The starting design is a nanobody that lays its CDR3 loop across the strands of a DUF2577 domain-containing protein from Bacilli. All structures and binding rankings here are computed predictions, not measurements.

Target: MDQYLTIEKFNKLLTKWNGKKVRVVKQEIDDCDELIIDLRAVTYESNPHRLDEYTPLHSLQLNGTGQVENSAQNMEQLPSSVYEIPLEDSSLYQFDGSRFSLTTDRGIYTIEVIE

Starting nanobody: QVQLQESGGGLVQPGGSLRLSCAASGFPFRLYDMSWVRQAPGEGREWVSYISYSGEYTYYADSVKGRFTIARDNVKNTLYLLMDSLKSDDTAVYYCARHHFQFRGGTSLELLKVWGQGTQVTVSS

Predicted complex (target, then binder):
């Protein structure tokens, strides 16, 4: 495991994957979900109009076209949208050369390039 | 352990108002986008409204736009749906649902995973 990154360094590295199809796996307390994004852009956004101080001020945004598995076990393509990951002060960011990892209170996200 | 519990439904006359609540527990509610979905008797589920985790972005189905307001309280872990100018077509069981894929403004039911038990809203004279 390499050292933890700043969010700024993490974003710079992840942006190099713009134009590629990525798999995002999210591991939560009692669930593991997978989606595919035709990644167009990566942005780091502030939420200055948040409801309160308990709501994270920042988020990581994966802009692109998403695909998710529907209840019939077929991939369903979603309209172009923003996949949003809330970022907390305690969030941890890593890249091992082939896989990005983002550890948050919600869960662990991994991001890998696919064909 | 992860739970969503709706309340506030009931019988109301056309033109009336109701406020639905959804109490969330067992997960960090402040990090999740939320939606309201309804199901009329004999019908499929219909997405009604969405609110982002921060409360900054809200979206509505055309059928309820201008009449319904979604809101959230991240301190009390509660989602709300304020329904005004109710019509007979609004009669349904209303569910709150948690997004597991957080696409801003996403209306597909495939984005939702955890559901409440529902609360009945009946609009009749």
């Amino acid at each position: 495991m390499d050292q933890y990154l700043t969010i700024e360094k993490f974003n710079k590295l992840l942006t190099k994957w713009n134009g590629k199809k990525v798999r995002v796996v999210k591991q939560e307390i009692d669930d593991c979900d997978e989606l595919i994004i035709d990644l167009r852009a990566v942005t780091y956004e502030s939420n200055p109009h948040r409801l309160d101080e308990y709501t994270p001020l920042h988020s990581l945004q994966l802009n692109g076209t998403g695909q998710v598995e529907n209840s019939a076990q077929n991939m369903e393509q979603l309209p172009s949208s923003v996949y949003e990951i809330p970022l907390e002060d305690s969030s941890l960011y890593q890249f091992d050369g082939s896989r990005f990892s983002l550890t948050t209170d919600r869960g662990i996200y991994t991001i890998e390039v696919i064909e | 352990q992860v739970q969503l519990q709706e309340s506030g439904g009931g019988l109301v006359q056309p033109g009336g108002s109701l406020r639905l609540s959804c109490a969330a527990s067992g997960f960090p509610f402040r990090l999740y986008d939320m939606s309201w979905v309804r199901q009329a008797p004999g019908e499929g589920r219909e997405w009604v409204s969405y609110i982002s985790y921060s409360g900054e972005y809200t979206y509505y189905a055309d059928s309820v736009k201008g009449r319904f307001t979604i809101a959230r309280d991240n301190v009390k872990n509660t989602l709300y749906l304020l329904m005004d100018s109710l019509k007979s077509d609004d009669t349904a069981v209303y569910y709150c649902a948690r997004h597991h894929f957080q696409f801003r403004g996403g209306t597909s039911l495939e984005l939702l995973k955890v559901w409440g038990q529902g609360t009945q809203v009946t609009v009749s004279s």

Numbering runs sequentially along each chain. In CDR3, Gln102 and Arg104 form backbone hydrogen bonds with target Glu84 and Val82, while Phe101 and Phe103 settle around target Leu35. CDR1 and CDR2 cover the target's Tyr54, Pro56 and Pro86. The site is largely acidic, and several basic binder residues form salt bridges to it. This design is the first baseline.

What does Arg30→Asn/Tyr53→Phe/Glu56→Asn do?

The design ranks about level with the baseline, which stays. Asn30 keeps contact with target Tyr54 but gives up salt bridges to target Glu88 and Asp105. Phe53 lacks the hydroxyl to hydrogen-bond with target Asn47, though Asn56 now bonds there, perhaps compensating.

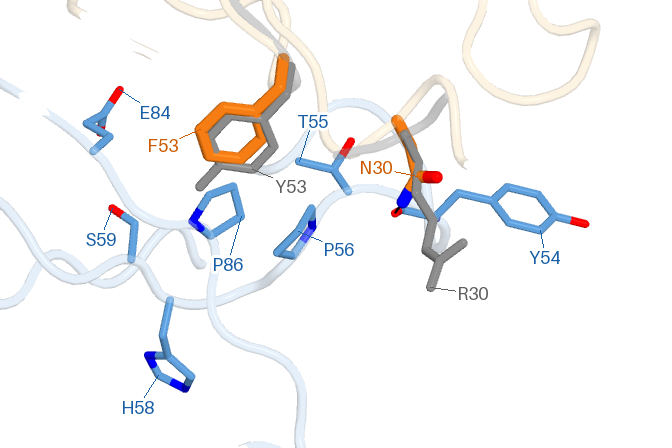
Tyr53→Phe and Arg30→Asn near target Tyr54, Pro56 and Pro86, with old side chains gray, new ones orange and target residues blue. The close-ups each come from a single predicted structure, whose polar contacts are dashed; the discussion ignores those that don't recur across predictions.

How does Arg30→Leu/Phe101→Tyr/Arg104→Tyr fare?

It ranks far lower and is dropped. No reliable placement is predicted, so there are no new contacts to compare. Removing Arg104's salt bridges to target Glu45 and Glu84, or adding a hydroxyl near target Leu35, could be costly, but the substitutions cannot be separated.

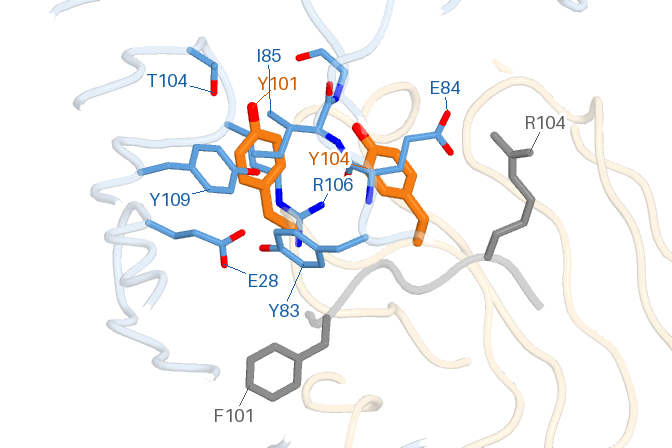
Phe101→Tyr and Arg104→Tyr overlaid on the baseline pose, with target Tyr83, Glu84 and Arg106.

What follows from His100→Arg?

This design ranks far higher and becomes the baseline. The backbone bonds to target Lys26 and Arg106 persist, and a hydrogen bond to target Asp33 becomes a salt bridge. Arginine also reaches the target's Val68 and Glu69 backbone, so both charge and length probably help.

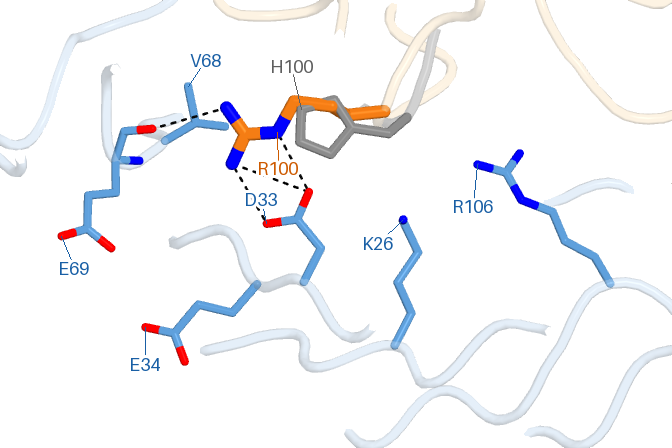
His100→Arg among target Lys26, Asp33, Val68 and Glu69.

Where does Leu31→Trp/Gly55→Arg/Arg98→Glu land?

Its rank is essentially unchanged, and the baseline stands. Trp31 spreads onto target Pro86 and Glu88, and Arg55 pairs with target Asp52. However, Glu98 faces the like-charged target Glu28, the pose shifts, and binder Arg30 loses target Tyr54 and Glu88. Gains and losses may cancel.

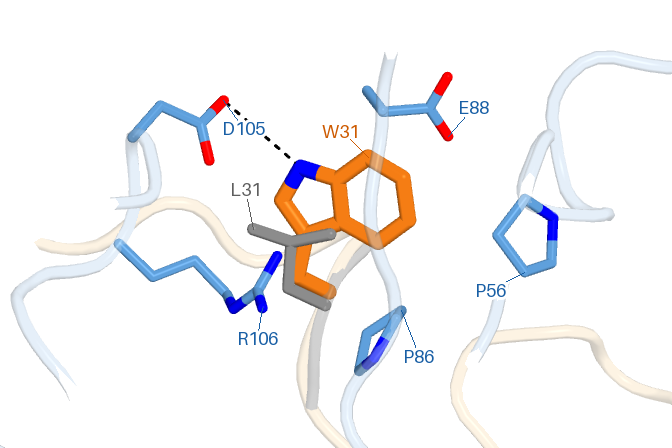
Leu31→Trp beside target Pro56, Pro86, Glu88 and Arg106.

What is the effect of Phe103→Leu?

The design ranks lower and is set aside. Leucine still meets target Leu78 and Tyr83 but falls short of Leu35 and Gly66 on the target. Binder Arg100 also loses target Val68 and Glu69, so the cost may be partly indirect.

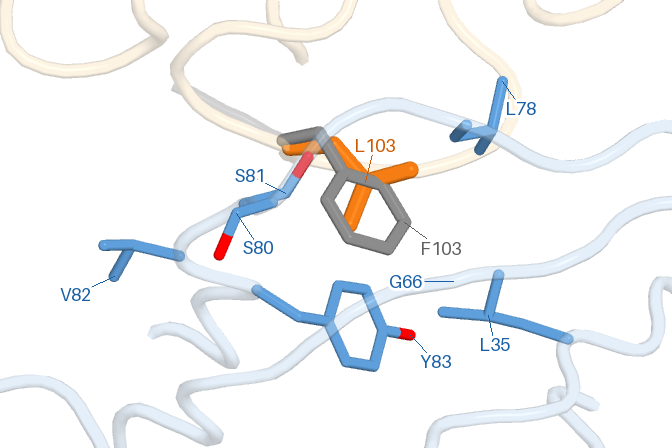
Phe103→Leu with target Leu35, Gly66, Leu78 and Tyr83.

How does Glu110→Ser compare?

It roughly ties, leaving the baseline in place. Serine stays against target Asn70 and replaces a like-charge approach to target Glu76 with a hydrogen bond. That looks favorable, and the contacts do not explain the flat result.

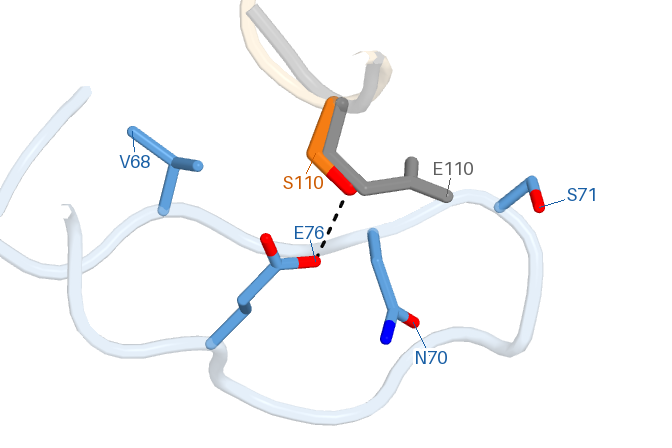
Glu110→Ser near target Asn70, Ser71 and Glu76.

What happens with Tyr53→Trp/Phe103→Leu/Glu110→Ser?

The combination ranks higher, and all three substitutions enter the baseline. Trp53 trades a hydrogen bond to target Asn47 for one to target Glu84, and its larger ring adds target Ser59. Leu103 and Ser110 sit much as they do singly. Since neither helps alone, tryptophan is the likeliest contributor, although it is not isolated and the three may cooperate.

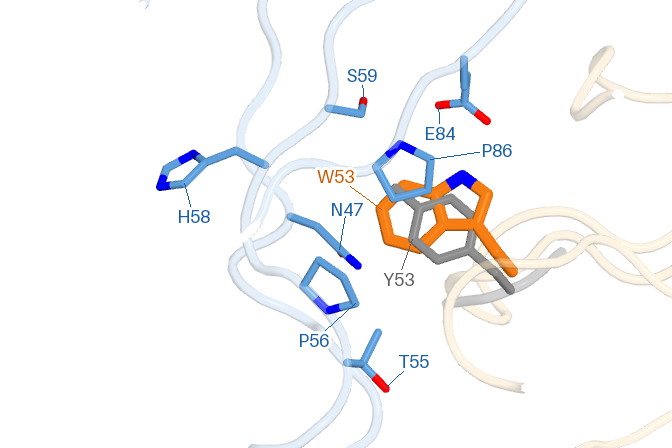
Tyr53→Trp with target Thr55, Pro56, Ser59, Glu84 and Pro86.

Where does Arg30→Asn/Arg98→Asn/Ser108→Tyr place the design?

It ranks far lower, so the baseline holds. Asn30 forfeits the salt bridges to target Glu88 and Asp105, and Asn98 loses a marginal contact with target Glu28. Tyr108 exchanges a hydrogen bond to target Glu76 for contact with target Leu78 and Pro79. Shedding two positive charges at an acidic site may hurt, though Asn30 is tolerated in the earlier combination.

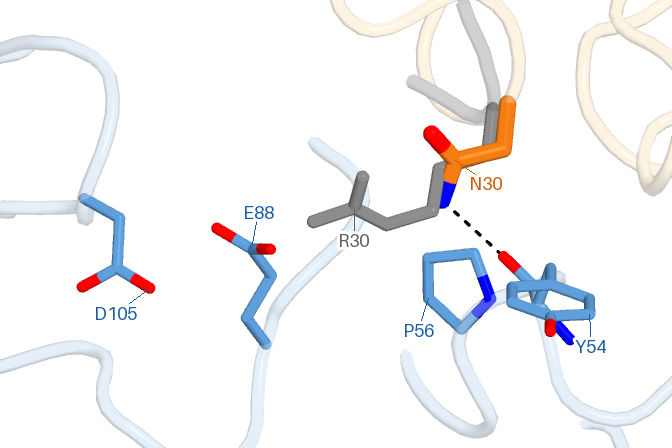
Arg30→Asn beside target Tyr54, Glu88 and Asp105.

What comes of Glu56→Ser?

The rank hardly moves, and the baseline keeps Glu56. Either side chain only grazes target Asn47, suggesting that little depends on this position.

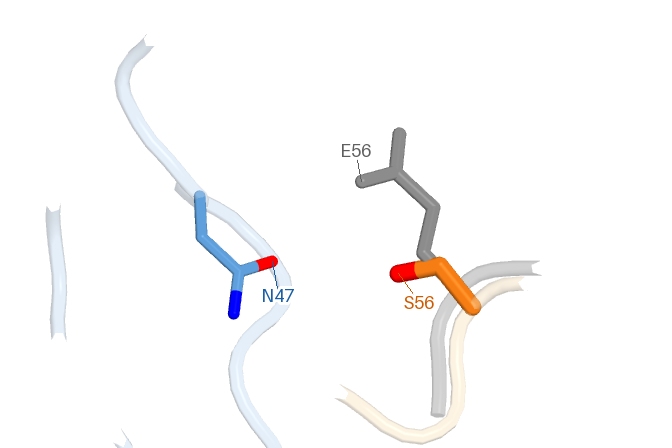
Glu56→Ser next to target Asn47.

How does the design respond to Arg100→Glu?

It ranks lower, and Arg100 stays. Glutamate gains a salt bridge to target Lys26 but loses the one to target Asp33. Its negative charge now lies among the target's Glu28, Asp31 and Asp33, where repulsion probably outweighs the new pairing.

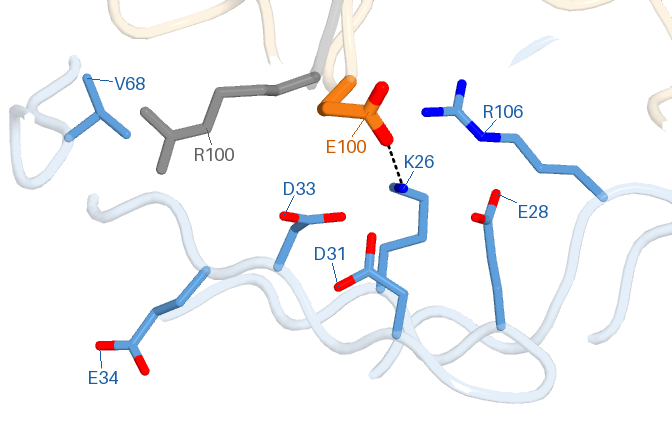
Arg100→Glu among target Lys26, Glu28, Asp31 and Asp33.

What does Arg30→His/Gln102→Asn yield?

A higher rank makes this the new baseline. His30 drops the salt bridges to target Glu88 and Asp105, but hydrogen-bonds to the backbone of target Tyr54 and adds contact with target Pro56. The shorter Asn102 preserves the bonds to target Glu84 and Arg106. A snugger fit is plausible, but neither substitution can be credited alone.

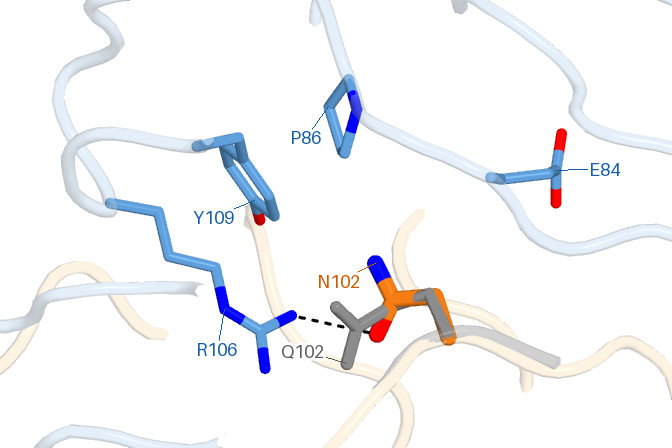
Gln102→Asn with target Glu84, Pro86 and Arg106.

How does Leu31→Lys/Ser108→Lys/Lys113→Tyr turn out?

This design ranks lower and is not kept. Lys31 forms salt bridges with target Glu88 and Asp105, as Lys108 does with target Glu76. Yet Lys31 lacks leucine's contact with target Pro86, and Tyr113 cannot keep the salt bridges to target Asp31 and Asp33. The new charge pairs apparently fail to repay those losses.

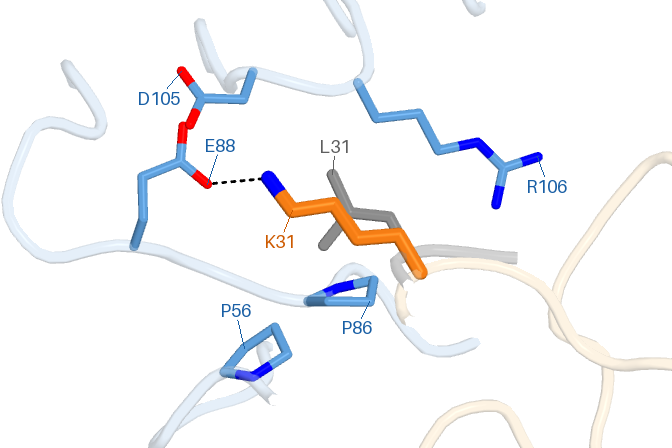
Leu31→Lys near target Pro86, Glu88, Asp105 and Arg106.

What about Trp53→Ile/Phe101→Lys/Lys113→Arg?

It ranks far lower, and the baseline is retained. The predicted placement is too uncertain to assign contacts. Two aromatic rings are gone, one from target Pro56 and Pro86 and one from around target Leu35. Either loss seems more disruptive than the charge-preserving Arg113.

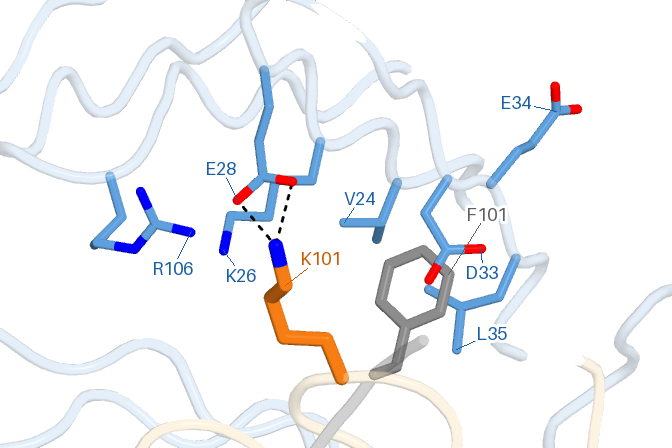
Phe101→Lys with target Lys26, Asp33, Glu34 and Leu35.

Where does Phe101→Arg stand on its own?

The design ranks far lower, so Phe101 remains. Again no dependable pose emerges. Phenylalanine lies against the target's Lys26, Asp33, Glu34 and Leu35, and despite the nearby acids, this spot appears to need a nonpolar ring more than a positive charge.

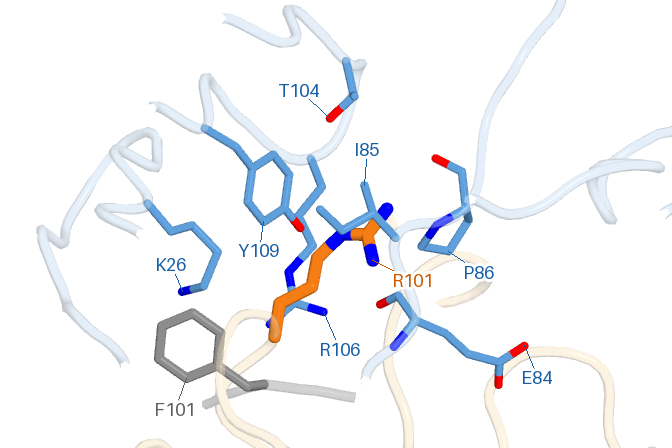
Phe101→Arg overlaid on the baseline pose, with target Lys26, Glu84 and Arg106.

What results from Trp53→Tyr/Arg100→Val/Leu103→Met?

The ranking is about even, and nothing is carried forward. Tyr53 loses the hydrogen bond to target Glu84, while Met103 adds target Pro79. Val100 rests against target Asp33 without a salt bridge and keeps the backbone bonds to target Lys26 and Arg106. Arginine therefore seems dispensable in this combination.

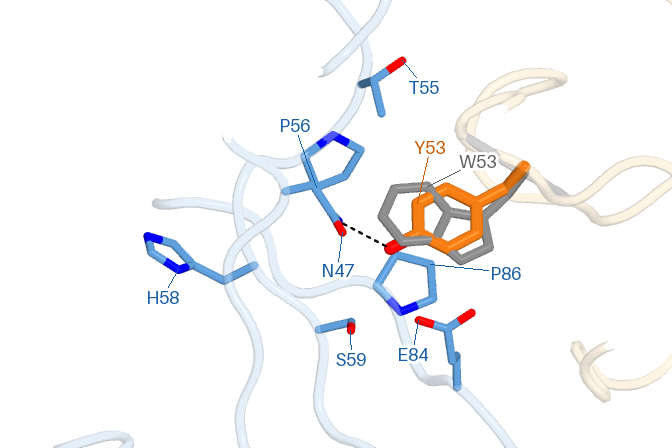
Trp53→Tyr beside target Pro56, Glu84 and Pro86.

How does Leu103→Phe fare in this baseline?

It ranks much the same, and Leu103 stays. The ring regains target Leu35 and Gly66 without a clear benefit. Its earlier advantage over leucine evidently depends on context, perhaps because binder Arg100 now holds target Val68 and Glu69 with either residue present.

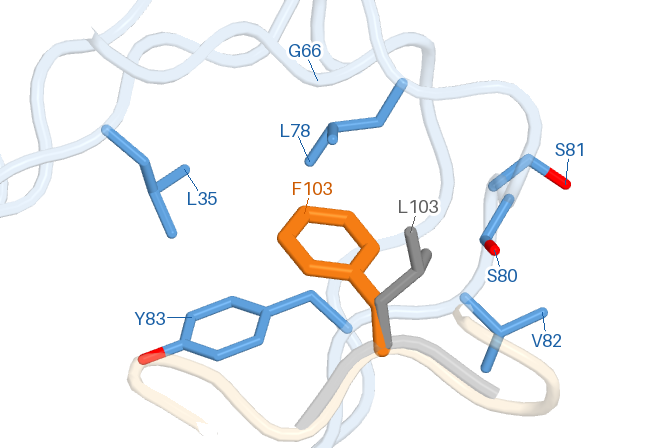
Leu103→Phe with target Leu35, Gly66, Leu78 and Tyr83.

The best design overall carries Arg30→His/Tyr53→Trp/His100→Arg/Gln102→Asn/Phe103→Leu/Glu110→Ser. It ranks far higher than the start, and its interface is predicted with confidence.

Final nanobody: QVQLQESGGGLVQPGGSLRLSCAASGFPFHLYDMSWVRQAPGEGREWVSYISWSGEYTYYADSVKGRFTIARDNVKNTLYLLMDSLKSDDTAVYYCARHRFNLRGGTSLSLLKVWGQGTQVTVSS

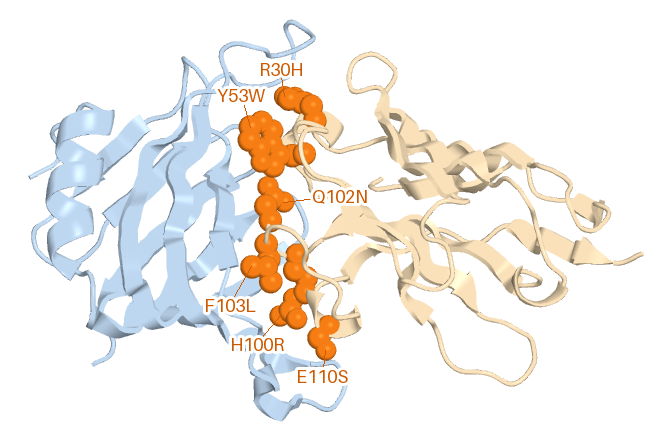
The whole final complex, with the target pale blue, the binder pale orange and side chains that differ from the start as orange spheres.

Against this target, the predictions favor a CDR3 that pairs its backbone with target Val82 and Glu84 and holds Phe101 against the strand bearing target Leu35. Arginine at binder position 100 gives the clearest single gain, although valine is tolerated in one combination. Binder position 103 accepts leucine, phenylalanine or methionine against target Leu78 and Tyr83, depending on context. Binder Arg104 and Lys113 supply salt bridges that look worth keeping, though neither is tested alone.

Outside CDR3, the favored binder sets His30, Leu31 and Trp53 around target Pro56, suggesting a preference for rings and nonpolar surface there. Serine substitutions at binder positions 56 and 110 matter little by themselves. The predictions disfavor a positive charge at binder position 101 and an acid at 100, and they give no support to trading established contacts for extra salt bridges simply because the target is acidic.